# A minibinder against methionine--tRNA ligase

The target is methionine--tRNA ligase, or possibly one domain of it: MACGSLGYVTIGDFERLDIRVGRVVSVERVPRAKSLYRIKVDIGGGVIRQTIAGLVGHYAQEELQGKKVVFLANLKPKRFMGQVSEGMLLAAEAEGKVALLTIDRDVPEGSRVR

The starting minibinder: GRRSLRRAIRLFEKAVERGEDVMVKFKVDGKSYVLTYYDGKFYFEEEFPPFLLYLDENFVDVDELSEEELRELFDFLKENFGADLDFDEYFQ

This is the structural model for those sequences.
Amino acid sequence: MACGSLGYVTIGDFERLDIRVGRVVSVERVPRAKSLYRIKVDIGGGVIRQTIAGLVGHYAQEELQGKKVVFLANLKPKRFMGQVSEGMLLAAEAEGKVALLTIDRDVPEGSRVR
Amino acid sequence: GRRSLRRAIRLFEKAVERGEDVMVKFKVDGKSYVLTYYDGKFYFEEEFPPFLLYLDENFVDVDELSEEELRELFDFLKENFGADLDFDEYFQ
Repeated sequence: MACGSLGYVTIGDFERLDIRVGRVVSVERVPRAKSLYRIKVDIGGGVIRQTIAGLVGHYAQEELQGKKVVFLANLKPKRFMGQVSEGMLLAAEAEGKVALLTIDRDVPEGSRVR
Repeated sequence: GRRSLRRAIRLFEKAVERGEDVMVKFKVDGKSYVLTYYDGKFYFEEEFPPFLLYLDENFVDVDELSEEELRELFDFLKENFGADLDFDEYFQ
């Protein structure tokens, strides 16, 4: 296999993902975790989702607070370090660097990413 | 394998004895799982994509366990450390 990819997806596959613009409203370190923040994200209409993300050392809490982010809202919830994670922040990673996706022109929390 | 099971058991015995957190990862039938001892409790989940949810180098990979070996591990942790784990909740 040339790249080890999952192969092609259809537009229908993509449309199953509930991806939204959100805003970080709370950032706390997970107790005794080396690299994890517990992050609460407003995904529109006052709906708050919690996620667990390995961003300590990549982003300071004040950088994250209030940041517009791209959030996958229909990921199956999981529990890590006693905390429930209800979605995922989208990011790019290269050479040990993690860069969160954001929006280049402002739109409201809850705006769908299509 | 049996060596992976014995290693996982020793890792959790050590963690409980010392009051330390540990995350042990392994595969069962090609699927990845994580069993965690954290703040005195055990947690079991299918591993998320590893890069964003927990960029934490504290995982110890014990390679593969069979389904039977994972049941043995759950039973061991329940019997010896009171783990609140139910094997049948995850494997049927």

Every structure and every verdict on binding here is computed, and none has been measured.

## The binder's sheet and its neighboring loops

Trial 1 makes two mutations, Y43->H/D56->Y, in the starting design, which serves as the reference. Binder Y43, in the third strand, lies against target R79 and G82, while the loop residue D56 touches target K34. The pair is predicted to weaken binding greatly, and the variant has no reliable placement on the target. A smaller ring at 43 or a lost negative charge beside K34 could be responsible, but the two cannot be separated.

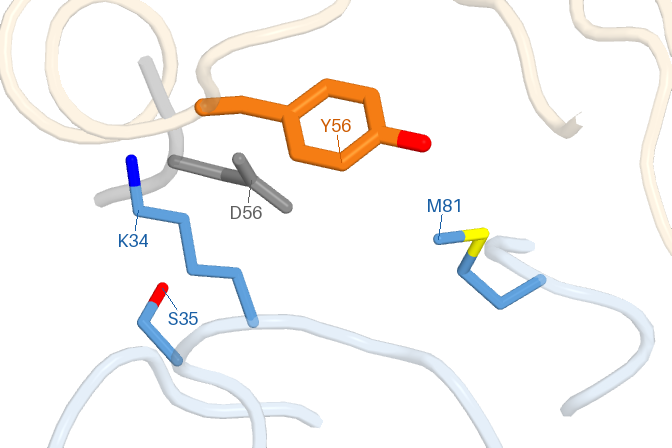
D56->Y near target K34, S35 and M81, with the variant laid onto the reference pose, the old side chain gray, the new one orange and target residues blue. Dashes in these pictures mark polar contacts in a single prediction; only those that persist from model to model count as bonds in the text.

Trial 2 tests E45->Q. In the reference, this third-strand glutamate forms a salt bridge with target K78. The mutation is predicted to impair binding, leaving the pose uncertain. Glutamine keeps nearly the same shape without the charge, so the attraction to the lysine is probably what matters.

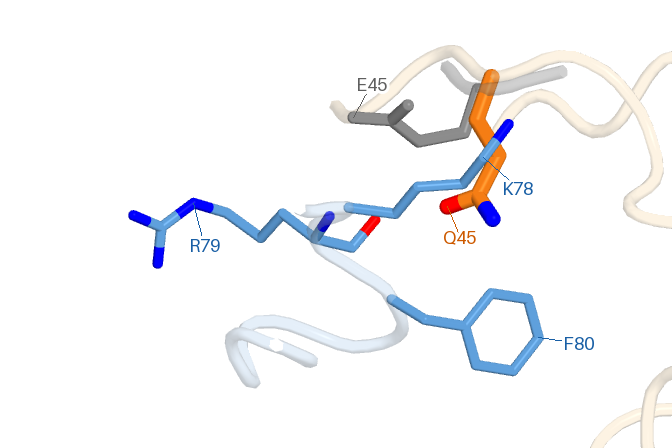
E45->Q beside target K78, R79 and F80.

In trial 3, D21->S replaces a loop aspartate that rests against target R32 and forms a salt bridge with it. Predicted binding weakens sharply, and no trustworthy complex emerges. Serine can make hydrogen bonds, but its neutral hydroxyl is likely a poor substitute for a carboxylate next to arginine.

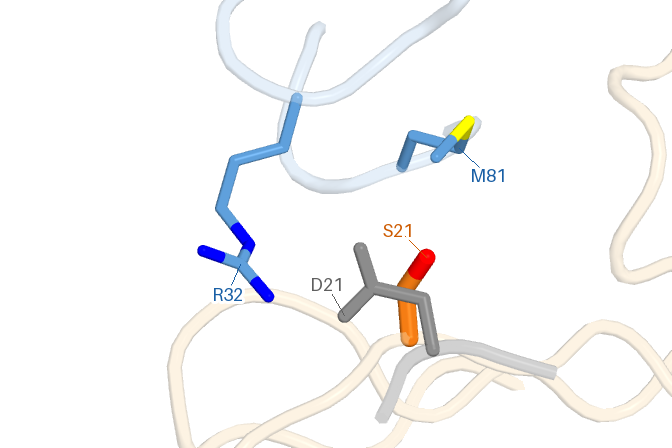
D21->S with target R32 and M81.

Trial 4 combines M23->Y/L52->D. Binder M23, in the first strand, touches target M81, and the backbone of binder L52 hydrogen-bonds to that of target G54. Together the mutations are predicted to weaken binding, and the new contacts cannot be read with confidence. Aspartate could in principle keep a backbone bond, but its charge may be unwelcome near a hydrophobic surface. The bulkier tyrosine could equally be at fault.

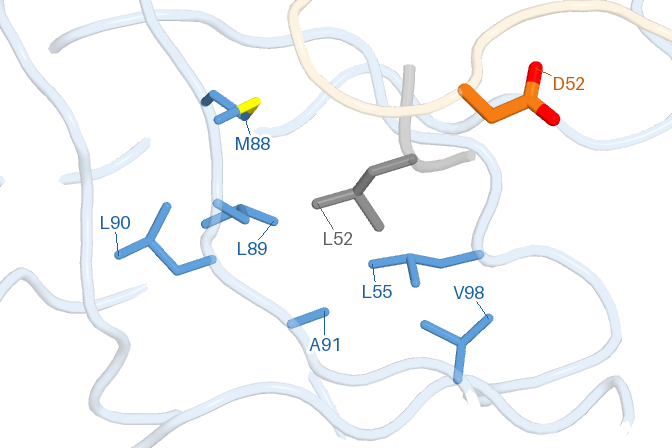
L52->D, laid onto the reference pose, near target L55, M88, L89, L90, A91 and V98.

## Around the target's lysines and arginines

Trial 5, E46->D, shortens a third-strand glutamate that only grazes target K78. This is predicted to impair binding, with no dependable pose. The charge is preserved and the original contact is marginal, so the contacts do not explain the result. Aspartate's lower preference for strands is one possibility.

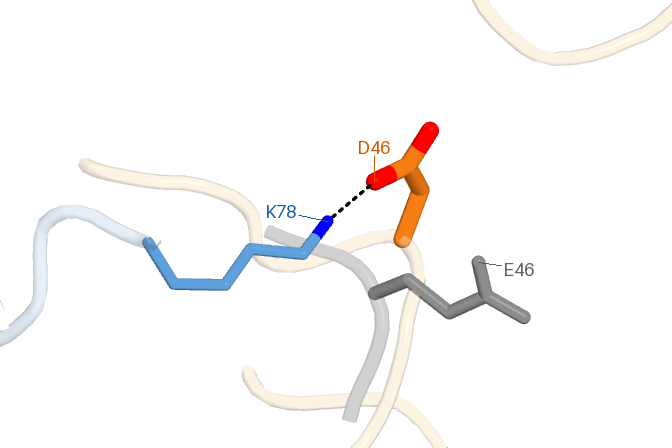
E46->D next to target K78.

Trial 6 makes the same substitution in a loop, E57->D, where the glutamate just brushes target K34. Binding is predicted to weaken, and the binder's position becomes unclear. Shorter reach toward the lysine may contribute, though so faint a contact offers little explanation.

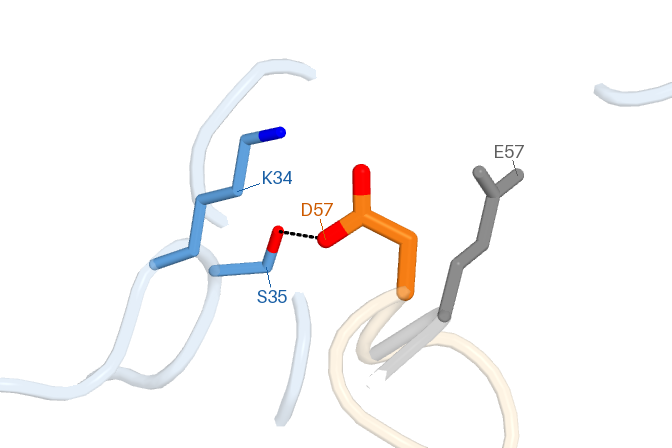
E57->D near target K34 and S35.

Trial 7 introduces Y43->K alone, at the tyrosine lying against target R79 and G82. The mutation is predicted to impair binding and yields no convincing arrangement. Lysine gives up the flat ring and brings a positive charge toward R79. Histidine also appeared here in a variant with weaker predicted binding, which is consistent with the site preferring tyrosine's broad surface.

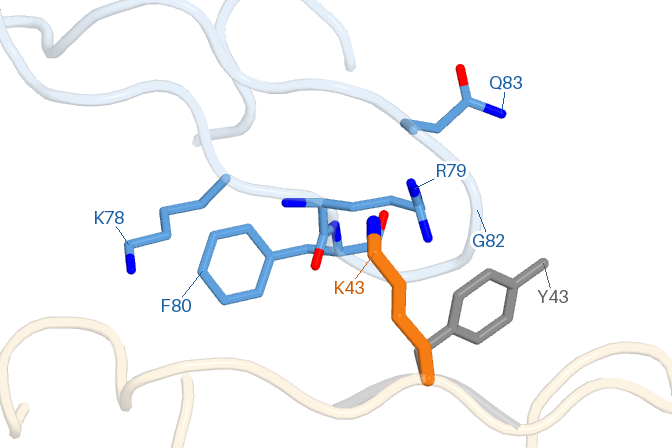
Y43->K, laid onto the reference pose, with target K78, R79, F80, G82 and Q83.

With E46->R, trial 8 reverses the charge of the binder residue at the fringe of target K78. The prediction is weaker binding and an unresolved pose. Repulsion from the lysine is plausible, but charge cannot be the whole story, since aspartate was also unfavorable.

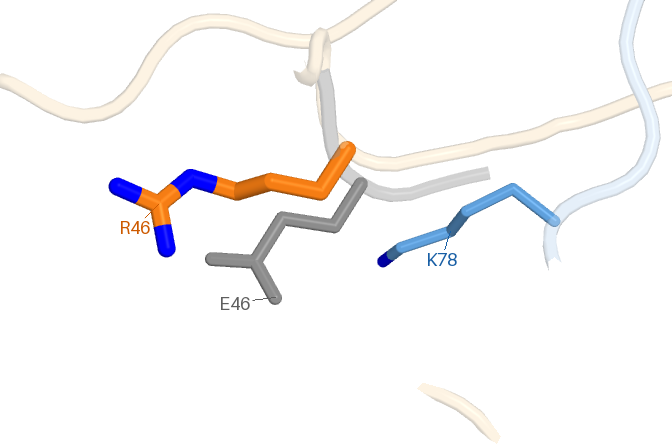
E46->R next to target K78.

Trial 9 is D21->T, again at the binder aspartate paired with target R32. It is predicted to weaken binding, and the complex is not reliably defined. The loss is less severe than with serine, but both residues are neutral, which points to the salt bridge as the missing feature.

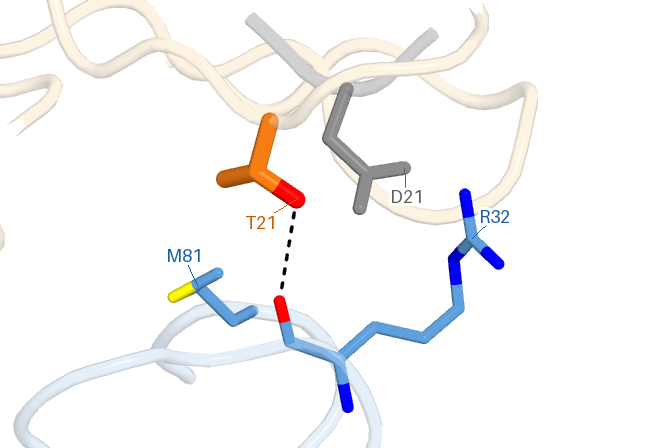
D21->T with target R32 and M81.

## The surface around target F80 and M81

Trial 10 pairs E46->K/L53->R. Binder E46 has only its glancing contact with target K78, whereas the loop residue L53 leans on target F80. The combination is predicted to impair binding, and no clear pose results. It adds positive charge near a lysine and removes a hydrophobic partner of the phenylalanine, either of which might be costly.

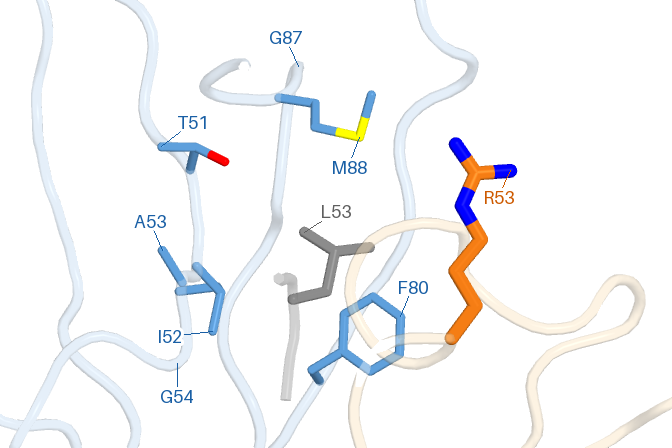
L53->R, laid onto the reference pose, near target I52, A53, G54, F80 and M88.

Trial 11 changes two loop residues, F51->Y/L55->M. Binder F51 has no consistent target contact, and binder L55 only skims target S35, G54, H58 and V98. Predicted binding is essentially unchanged, so the reference stays. Y51 now meets target M88, while M55 holds no lasting contact. A small gain and a small loss may cancel, or neither may matter much in this pose.

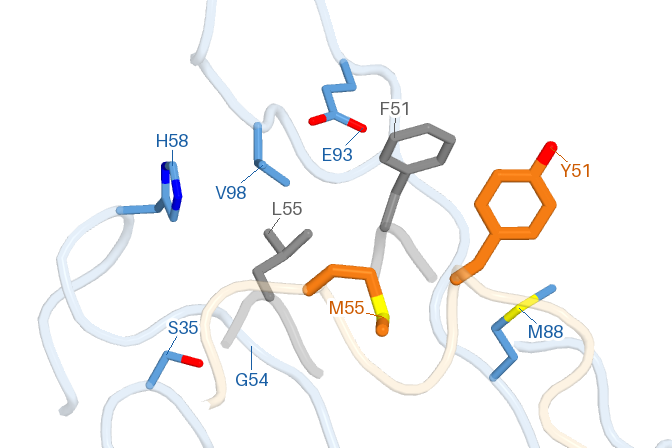
F51->Y/L55->M with target S35, G54, H58, M88, E93 and V98.

In trial 12, Y38->D replaces a second-strand tyrosine that hydrogen-bonds to the backbone of target P31 and touches target M81. The mutation is predicted to weaken binding, with the binder's placement left in doubt. Aspartate probably cannot reach that backbone or cover the methionine, and having target R32 nearby does not appear to compensate.

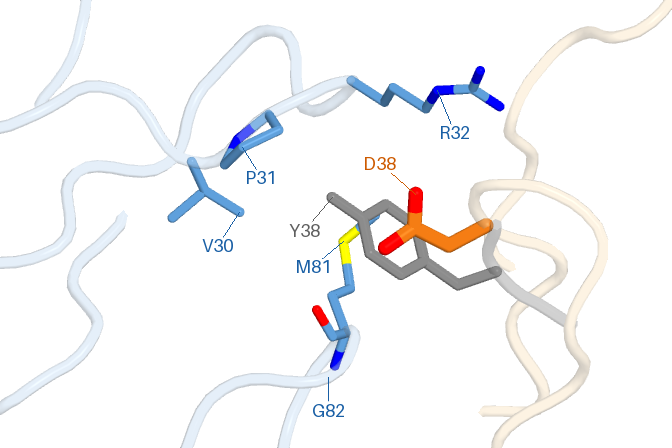
Y38->D among target V30, P31, R32, M81 and G82.

Trial 13, E45->F/L53->H, alters the binder's salt bridge to target K78 and its leucine against target F80. A large drop in binding is predicted, without a credible pose. Losing the charge at 45 fits the glutamine result, but the more polar residue at 53 may add to the damage.

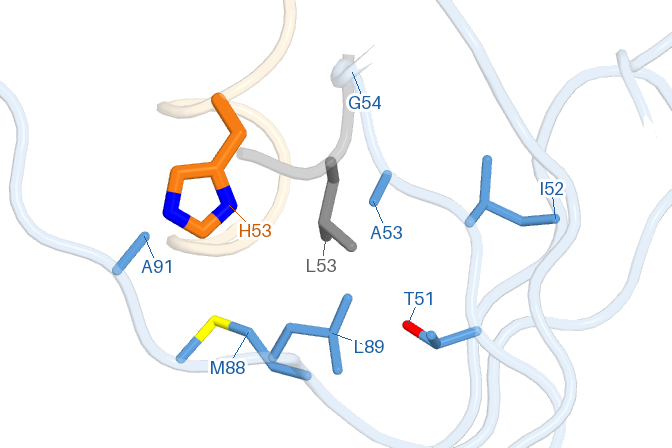
L53->H, laid onto the reference pose, near target I52, A53, G54, M88, L89 and A91.

Trial 14 tests Y54->V, at another binder loop residue in contact with target F80. It is predicted to leave binding about the same and is not carried forward. Valine still touches F80, suggesting that in this pose a modest hydrophobic side chain does the job without a ring or hydroxyl.

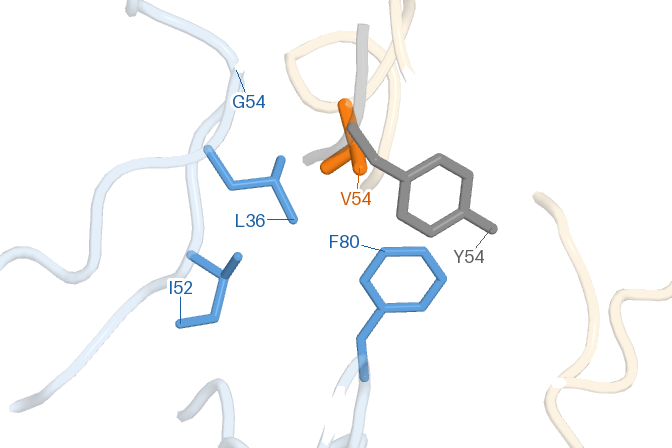
Y54->V with target L36, I52, G54 and F80.

## The third strand and the loop that follows it

Trial 15 introduces E46->L/F51->W. In the reference, still the starting design, E46 grazes target K78 and F51 makes no regular contact with the target. The pair is predicted to strengthen binding greatly and becomes the new reference. W51 sits against target I52, K78, F80 and S85, while L46 has no persistent contact.

The pose also shifts. Binder Y43 gains contacts with target F80 and M81 and trades its packing against G82 for a hydrogen bond to that residue's backbone. Binder F48 leaves target F80, and binder D56 no longer rests on target K34. The large indole plausibly anchors the loop against nonpolar side chains and the aliphatic stem of K78. Leucine might also help by stabilizing the strand, and with neither mutation tested alone, the credit belongs to the pair.

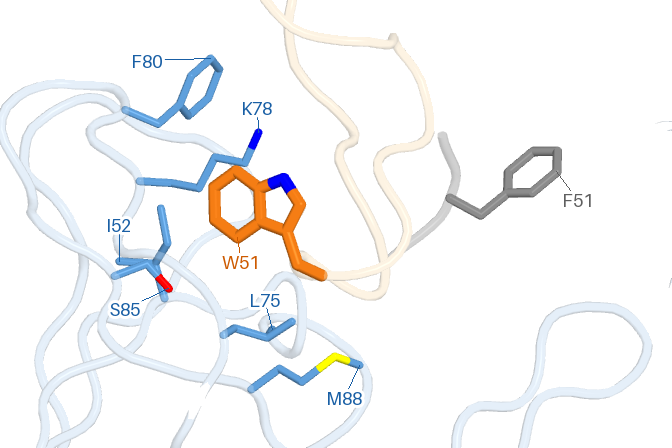
F51->W, with the old binder laid onto the new pose, among target I52, L75, K78, F80, S85 and M88.

Trial 16 applies L55->W to this reference, in which binder L55 now contacts target L36 and F80. The mutation is predicted to improve binding and is carried forward as the reference. W55 keeps the same partners. Elsewhere, binder Y54 gains a contact with target H58 and binder Y38 loses one with target G82. The wider ring probably covers the hydrophobic patch more fully. The earlier methionine at this position, tried before the pose shifted, says little about this setting.

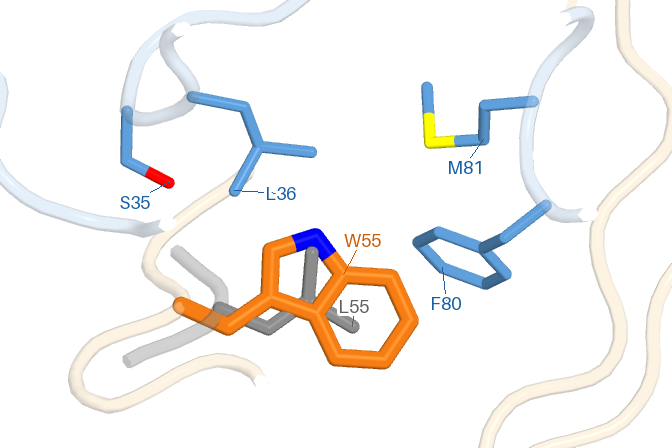
L55->W with target S35, L36, F80 and M81.

Trial 17 tries L53->M. In the current pose, binder L53 nestles against target L55, A91 and V98. Although the substitution is conservative, it is predicted to impair binding severely, and no well-supported pose remains. Methionine is hydrophobic too, so the site may depend on leucine's branched shape. The variants with arginine or histidine here fit that reading, though each carried a second mutation and began from the earlier pose.

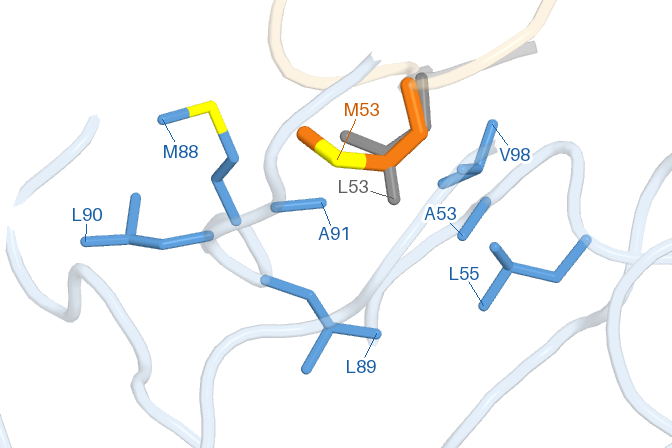
L53->M among target A53, L55, M88, L89, L90, A91 and V98.

Trial 18, P50->G, changes a binder loop proline that makes only slight contact with target M88. Binding is predicted to weaken substantially, and the pose becomes unreliable. That light contact hardly accounts for the effect. More likely, proline restrains the loop that presents W51, L52 and L53, and glycine lets it move too freely.

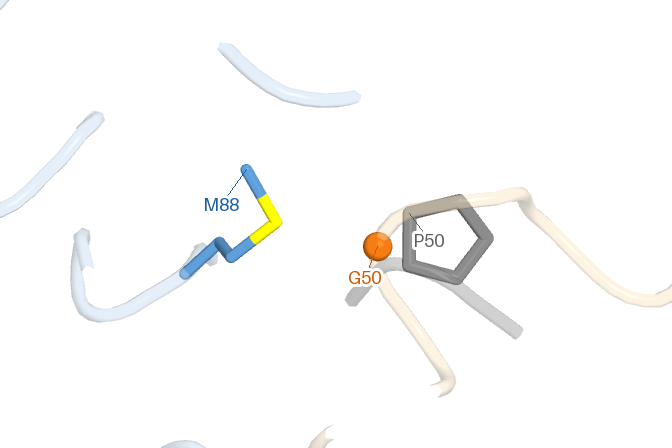
P50->G beside target M88.

## The whole interface

The best design overall comes from trial 16 and carries E46->L/F51->W/L55->W. It is predicted to bind far more strongly than the starting design, with a confidently modelled interface.

Its sequence: GRRSLRRAIRLFEKAVERGEDVMVKFKVDGKSYVLTYYDGKFYFELEFPPWLLYWDENFVDVDELSEEELRELFDFLKENFGADLDFDEYFQ

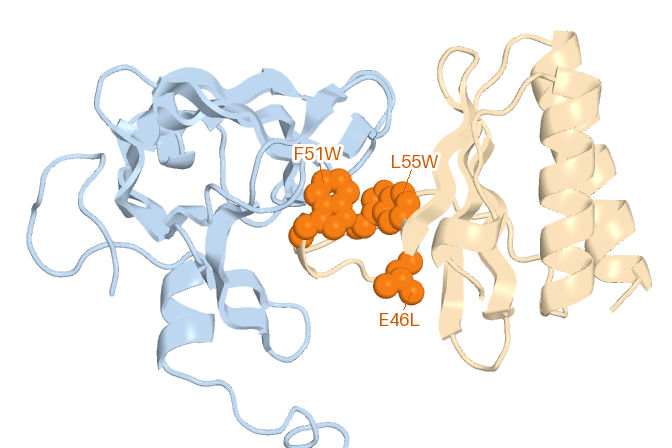
The final complex, with the target pale blue, the binder pale orange and the side chains that differ from the start shown as orange spheres.

The predictions favor a binder that surrounds target F80 with hydrophobic side chains. In this design, binder W51 contacts target K78, F80, S85 and M88, and W55 covers L36 and F80. Binder L52 meets target L36, I52 and F80 while bonding to G54 backbone to backbone. Position 53 favors leucine against target L55, A91 and V98, and position 50 favors proline, probably for rigidity. Leucine at 46 accompanies W51, but its own contribution is unknown. Binder Y54 touches target G54 and H58, and valine was tolerated there in the earlier pose.

Around this core, the predictions favor acids facing the target's basic residues: binder D21 and the untested D39 at R32, and binder E45 at K78. They also favor tyrosines at 38 and 43, which join binder M23 around target M81 and hydrogen-bond to the backbones of target P31 and G82, respectively. Binder D56 and E57 add hydrogen bonds to the target's K34 and S35 segment, with glutamate preferred over aspartate at 57 in the starting pose.

The changes to avoid, by these predictions, are neutralizing binder D21 or E45, replacing Y38 or Y43 with a charged residue, putting aspartate or arginine at 46, and loosening the loop at P50. Even a mild swap can be costly, as methionine at 53 suggests, so shape appears to matter alongside charge and hydrophobicity.